# Fitting a minibinder to a MarR-family regulator

How does a small helical protein grip a surface rich in lysine, arginine and glutamine? These flexible side chains have polar tips that favor water or a bonding partner, and carbon stems that can be buried. That is the problem posed by this site on a bacterial MarR-family regulatory protein from Eubacteriales.

Target: MKNKEKMENQPQSKTECAIAAYNSLWKEQNEIYSAAARSFGLSDSAMWILYFLRLNNGTCQQKELASSLSQPKQTTNSAVKQLERGGYVTLKCGSDRRCRLVELTPKGSGLAVSTSDHVIAAERETWGDFTEEEQDSLIELLSKYNKRLKTRMEEKNEK

Starting minibinder: QDFENFDPDDPEDVFALQDQAQDLYILYLPQAGGPGGARARRAVRELTQILNLFDEWAETDDDEEAYRFAAEGQELLERFVYQ

This is the structural model for those sequences.
């Protein structure tokens, strides 16, 4: 088989199709969440801050929120500050190290009931449609993907 | 926060400067996109540098590094405010 002809006229490989499909699904998922945030009248960051606070019984270290959102720290911190200005959260000095806690106020908990709690409920119902085997497989495959991609990207940065 | 009485070993003092820098960042960010926004774009860049120093202060396990990050962050923020 001639390599030059094969490379020049090759149909799209299964791997290339998988990459395209994965990217399309990732974009679709992001659009679903962004549309939810917009329907609540929230920024994406504000919705996710409320989401993580609710999963952590109303209190989170500020640095944990920034890392959990996978956003620039200043974007997360600006959204936290705006929620504080609105009376939805308070910032309290932690007892050790150099961290602050972000804590929901009663007003913030009321906002979460009508916003991020719907996201949490929808996610629980959606995952509940999967068998335990399907859940485990999805997590395992995504974990493998992330580990391998991280290694490849770190090798590139070292060069 | 009072720059004269700033103590880099007092987390409350550093948090106050971080909040001040964050408030300034929020103020300048919308101005950076408009006509004649070059000063605002420079301000946002400088405030990002300052906020990154306070992030490093919070994240390091080395007390000497933390002290240096806080002190440098304060110095740059003071310069920013009085320029």
């Amino acid at each position: 088989m001639k390599n030059k002809e094969k490379m020049e006229n090759q149909p799209q490989s299964k791997t290339e199709c998988a990459i395209a499909a994965y990217n399309s699904l990732w974009k679709e998922q992001n659009e679903i969440y962004s549309a939810a945030a917009r329907s609540f009248g929230l920024s994406d960051s504000a919705m996710w801050i409320l989401y993580f606070l609710r999963l952590n019984n109303g209190t989170c270290q500020q640095k944990e929120l920034a890392s959990s959102l996978s956003q620039p720290k200043q974007t997360t911190n600006s959204a936290v500050k705006q929620l504080e200005r609105g009376g939805y959260v308070t910032l309290k000095c932690g007892s050790d190290r150099r961290c602050r806690l972000v804590e929901l106020t009663p007003k913030g908990s009321g906002l979460a009931v009508s916003t991020s709690d719907h996201v949490i409920a929808a996610e629980r119902e959606t995952w509940g449609d999967f068998t335990e085997e399907e859940q485990d497989s999805l997590i395992e495959l995504l974990s493998k993907y992330n580990k391998r991609l991280k290694t490849r990207m770190e090798e590139k940065n070292e060069k | 926060q009072d720059f004269e009485n700033f103590d880099p070993d007092d987390p409350e003092d550093v948090f106050a400067l971080q909040d001040q820098a964050q408030d300034l960042y929020i103020l300048y960010l919308p101005q950076a996109g408009g006509p004649g926004g070059a000063r605002a774009r420079r301000a946002v860049r400088e405030l990002t540098q300052i906020l990154n120093l306070f992030d490093e202060w919070a994240e390091t396990d080395d007390d000497e590094e933390a002290y240096r990050f806080a002190a440098e962050g304060q110095e740059l923020l003071e310069r920013f405010v009085y320029q």

All structures and binding changes here are computed, not measured. Each mutant carries edits to the template, the best binder so far, and is compared with it. Residues belong to the binder unless marked as the target's.

## 1. F15->V + L51->Y

Is this pair harmful or helpful to the complex?

Prediction: Very harmful. In the template, F15 on helix 1 lies against target C93, R98, C99 and R100, while L51 on helix 2 meets target Q74. The mutant has no reliable pose. Valine may be too short to replace the ring, but either edit could be responsible.

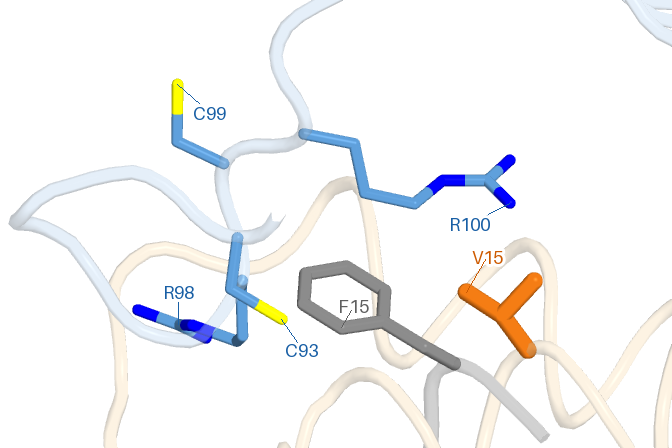
F15->V near target C93, R98, C99 and R100, with the old side chain gray, the new one orange and target residues blue. Here and below, any dashes link polar atoms that lie close in one sampled model; only those that persist from model to model count as bonds in the text.

## 2. W57->Y + A58->P

Rate these helix 2 edits: do they help, hurt, or neither?

Prediction: Neither. Y57 keeps tryptophan's packing and backbone hydrogen bond with target R98, so a smaller ring seems adequate. A58 only grazes that arginine, whereas P58 meets target C99 and makes a backbone hydrogen bond to target K63. The template stays.

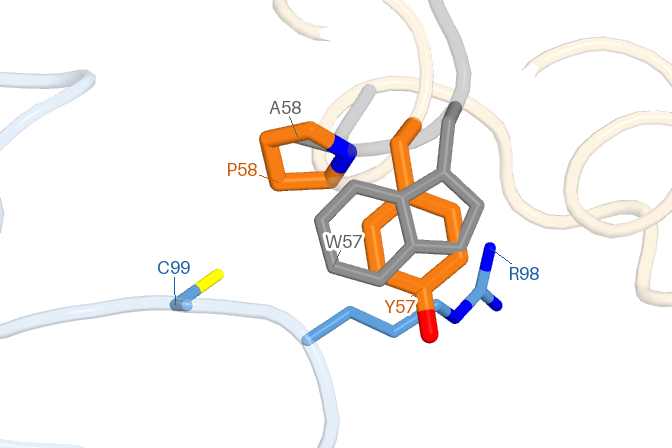
W57->Y + A58->P beside target R98 and C99.

## 3. Q22->F + L51->M

What verdict would you give this mutant?

Prediction: Unfavorable; binding goes down. Q22 on helix 1 touches target N77 and hydrogen-bonds to target S78. F22 spreads across target Q74, N77, S78 and K81 but cannot make that bond, and M51 largely lets go of target Q74. D23 gains a salt bridge, while Q18 and I26 lose contacts. Bulk may suit this polar patch poorly.

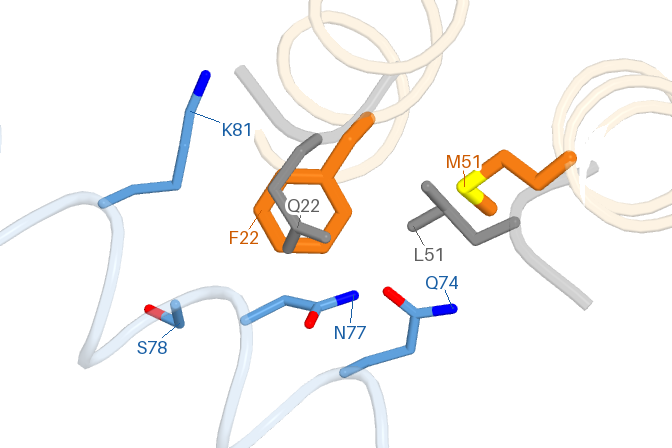
Q22->F + L51->M among target Q74, N77, S78 and K81.

## 4. F15->V + D55->V

Are these valines harmful or helpful?

Prediction: Very harmful. The edits remove the F15 ring and the group on helix 2's D55 that hydrogen-bonds to target Q74. No dependable pose emerges. F15->V recurs from mutant 1, making it a suspect, though it is never tested alone.

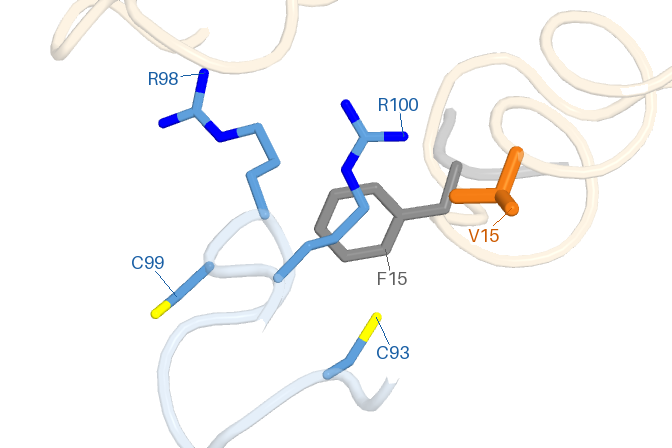
F15->V beside target C93, R98, C99 and R100.

## 5. E59->S

Does this edit help, hurt, or leave binding unchanged?

Prediction: Roughly unchanged. Serine gives up helix 2's salt bridge to target K73, and D55 loses its bond to target Q74. Water may compensate for these polar contacts. The template keeps E59.

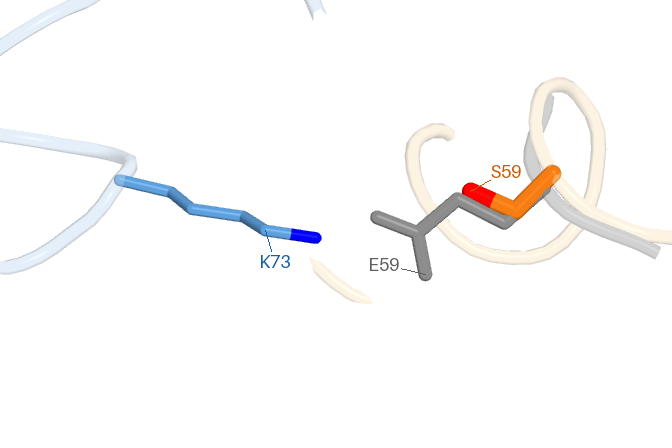
E59->S near target K73.

## 6. A66->Y

What is your verdict on tyrosine here?

Prediction: Unfavorable; binding falls. A66 on helix 3 rests against target R98. A large ring may crowd that arginine, though the mutant's pose is too uncertain to tell.

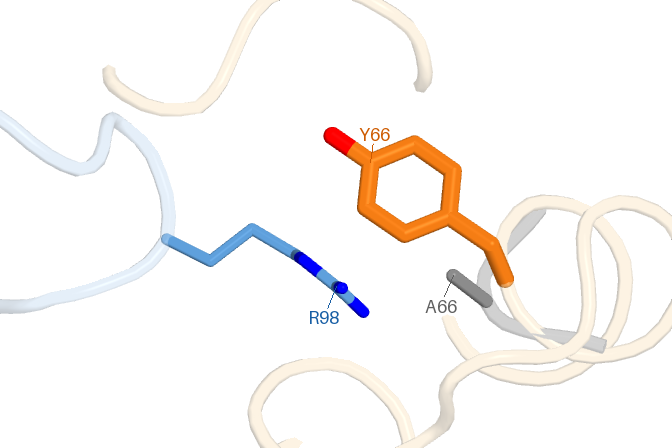
A66->Y beside target R98.

## 7. F15->Y + D61->N

Is this mutant harmful or helpful?

Prediction: Harmful. Y15 retains target C93 and R100 and hydrogen-bonds to the target R98 backbone, but loses packing on target R98 and C99. Loop residue 61, previously without a steady partner, brushes target R97, and A58 settles against target R98. The new bond may not repay the lost packing.

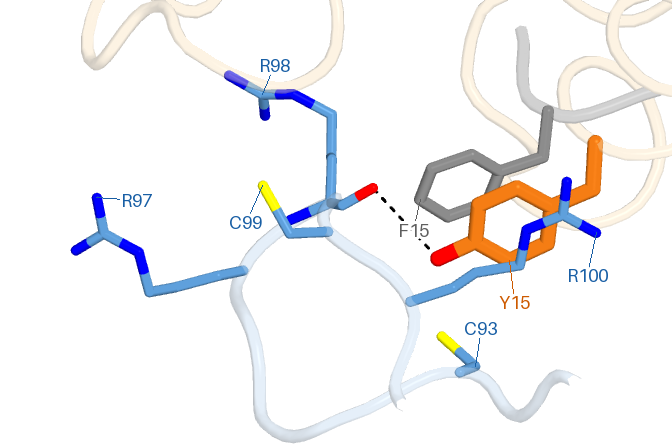
F15->Y among target C93, R97, R98, C99 and R100.

## 8. F15->D + N52->L

Rate this pair: helpful, hurtful, or neutral?

Prediction: It hurts badly, and no credible pose remains. Aspartate offers charge to the nearby target arginines but little packing surface. Leucine cannot make the hydrogen bond from helix 2's N52 to target Q74. Either loss could matter.

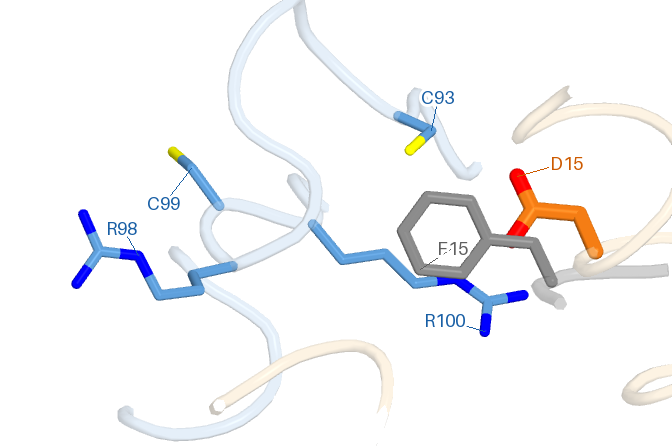
F15->D near target C93, R98, C99 and R100.

## 9. F15->Y + L51->S

What verdict does this combination earn?

Prediction: Unfavorable; binding drops. The ring at 15 gains a hydroxyl, while serine removes most of the nonpolar side chain that meets target Q74. With the pose unresolved, contacts cannot explain the result.

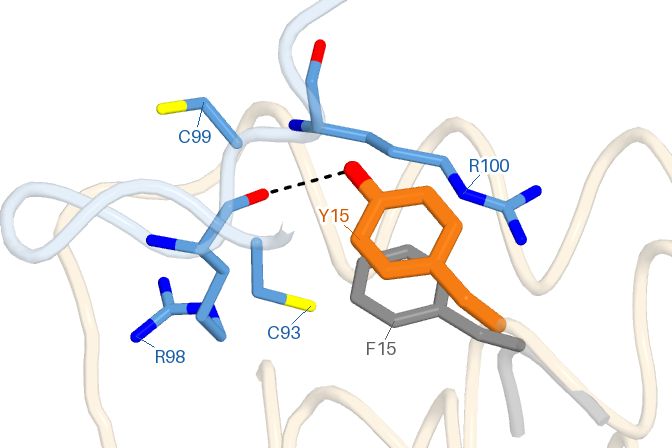
F15->Y against target C93, R98, C99 and R100.

## 10. D61->N

Alone, is this edit harmful or helpful?

Prediction: Neither; roughly neutral. Neither side chain holds a steady target contact, and the template keeps D61. This points to F15->Y as the likelier cause of mutant 7's decline.

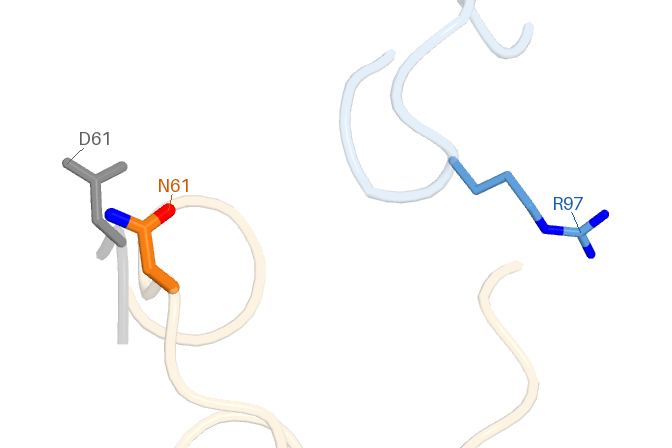
D61->N near target R97.

## 11. D23->P + A66->G

Do these edits help, hurt, or make no difference?

Prediction: They hurt, leaving the pose uncertain. Proline removes helix 1's salt bridge to target R85, and glycine removes the methyl group touching target R98. Both also tend to destabilize helices, so folding may contribute.

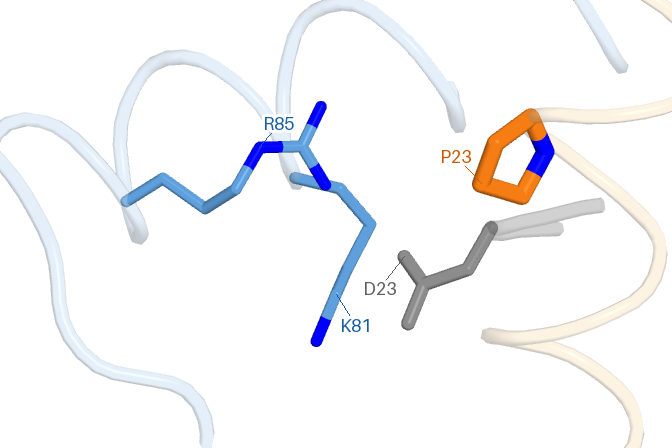
D23->P near target K81 and R85.

## 12. Q22->T + I26->M

How would you judge these helix 1 edits?

Prediction: Favorable; binding rises. T22 still touches target S78, but hydrogen-bonds to target Q74 instead. M26 meets target Q74 and T75, where isoleucine met target S78 and K81. Polar links from Q18, D55 and E59 disappear, so a better fit may outweigh them. This mutant becomes the template.

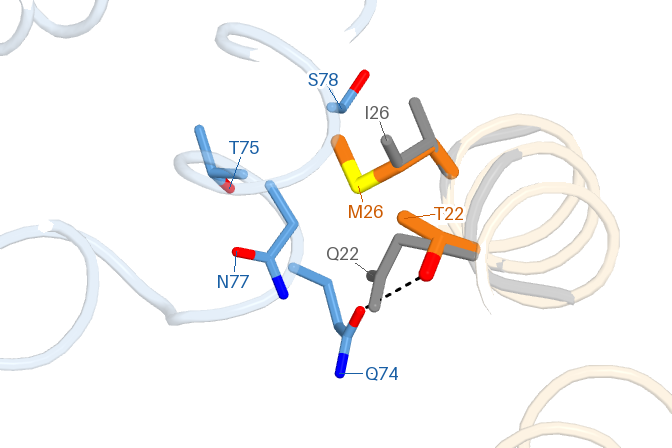
I26->M + Q22->T near target Q74, T75, N77 and S78, with the old binder overlaid on the new pose.

## 13. M26->I

Is restoring isoleucine harmful or helpful?

Prediction: Harmful. I26 keeps target Q74 but loses target T75, and E12 leaves target C93. Methionine's longer, flexible chain seems to fit this template better, so it stays.

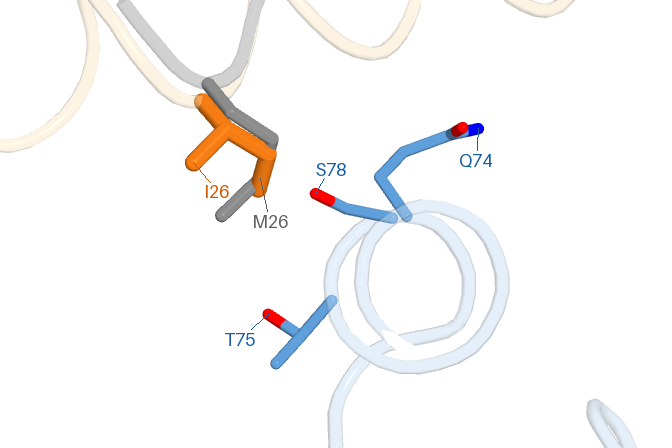
M26->I beside target Q74, T75 and S78.

## 14. P11->D

Rate this edit: helps, hurts, or neutral?

Prediction: Helps. P11 on helix 1 leans on target R97. Aspartate instead lies against target R98 and hydrogen-bonds to its backbone, while F15 regains target C99. An acid plausibly suits this arginine-rich loop. D11 joins the template.

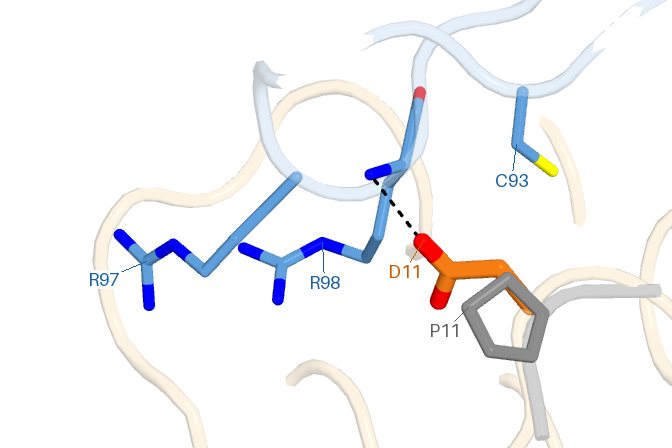
P11->D near target C93, R97 and R98.

## 15. M26->I

With D11 present, what is your verdict?

Prediction: Unfavorable; binding declines. Position 26 trades target Q74 and T75 for target S78 and Q82. T22 loses its bond to target Q74 while N52 gains one, and E59 replaces D55 as the salt-bridge partner of target K73. These exchanges do not clearly explain the decline. M26 stays.

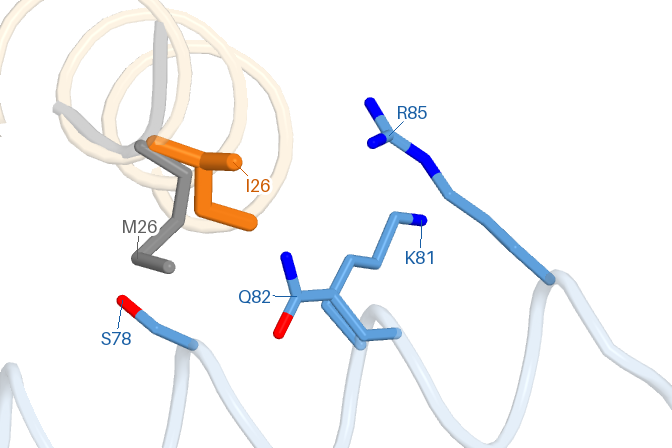
M26->I near target S78, K81, Q82 and R85, with the old binder overlaid on the new pose.

## 16. D9->N + T22->I

Is this pairing harmful or helpful?

Prediction: Very harmful. Loop position 9 has no steady target contact either way. I22 touches target N77 but lacks threonine's hydroxyl for bonding to target Q74. M26 loses its packing and D55 its salt bridge. As in mutant 3, a nonpolar residue at 22 is the likely problem, though neither mutant isolates it.

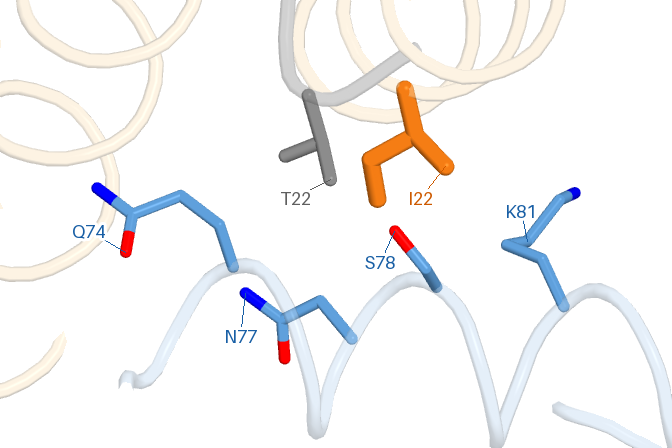
T22->I among target Q74, N77, S78 and K81.

## 17. M26->I + D55->F

Does this pair help, hurt, or neither?

Prediction: It helps. F55 exchanges aspartate's salt bridge to target K73 for packing against target K73, Q74 and N77. I26 leaves target Q74 and T75 to lie along target S78, K81, Q82 and R85. T22 switches its hydrogen bond to target N77, and L51 releases target Q74.

Since M26->I alone is predicted to hurt this template, the gain probably depends on F55, perhaps by seating the binder where isoleucine fits. Both edits are kept.

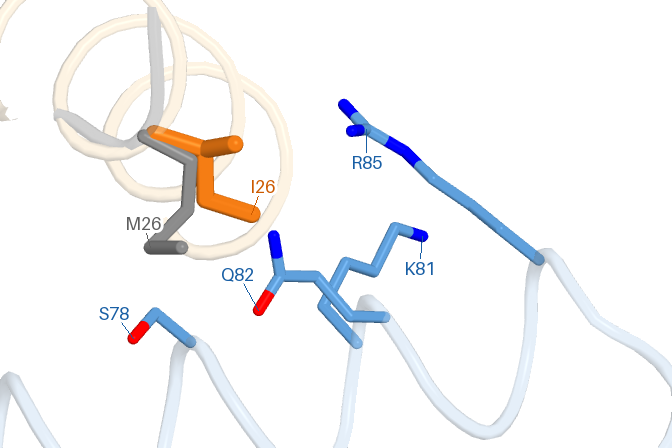
M26->I against target S78, K81, Q82 and R85, with the old binder overlaid on the new pose.

## What this target wants

Mutant 17 is the best design, with a confidently modelled interface and predicted binding far above the start. Its net edits are P11->D + Q22->T + D55->F.

Final minibinder: QDFENFDPDDDEDVFALQDQATDLYILYLPQAGGPGGARARRAVRELTQILNLFFEWAETDDDEEAYRFAAEGQELLERFVYQ

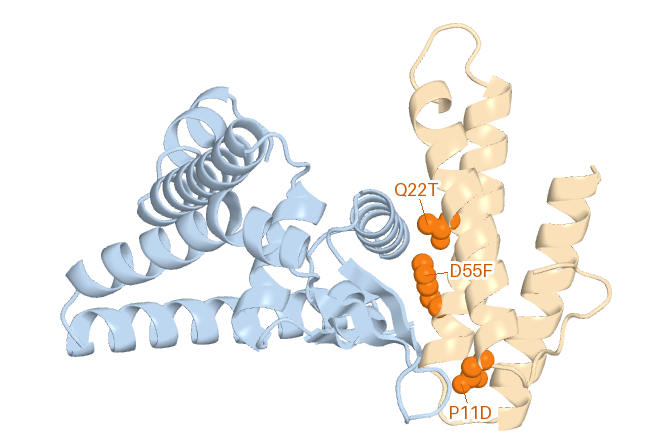
The final complex, target pale blue and binder pale orange, with side chains that differ from the start as orange spheres.

Around the target's R98 loop, the predictions favor phenylalanine at binder position 15, aspartate at 11 and alanine at 66. W57, T60 and D63 also hold that arginine, and tyrosine appears tolerable at 57.

Along the target helix from K73 to R85, they favor a small hydrogen-bonding residue at 22 and nonpolar packing at 26 and 55. The choice at 26 depends on context: methionine with T22 and D55, isoleucine with T22 and F55. Binder D19 pairs with target K81 and R100, and binder D23 with target R85, whereas the E59 salt bridge appears dispensable in the starting design.

The predictions discourage bulk at 66 and, less certainly because the edits come in pairs, replacing F15, putting nonpolar residues at 22, or introducing helix breakers at 23 and 66.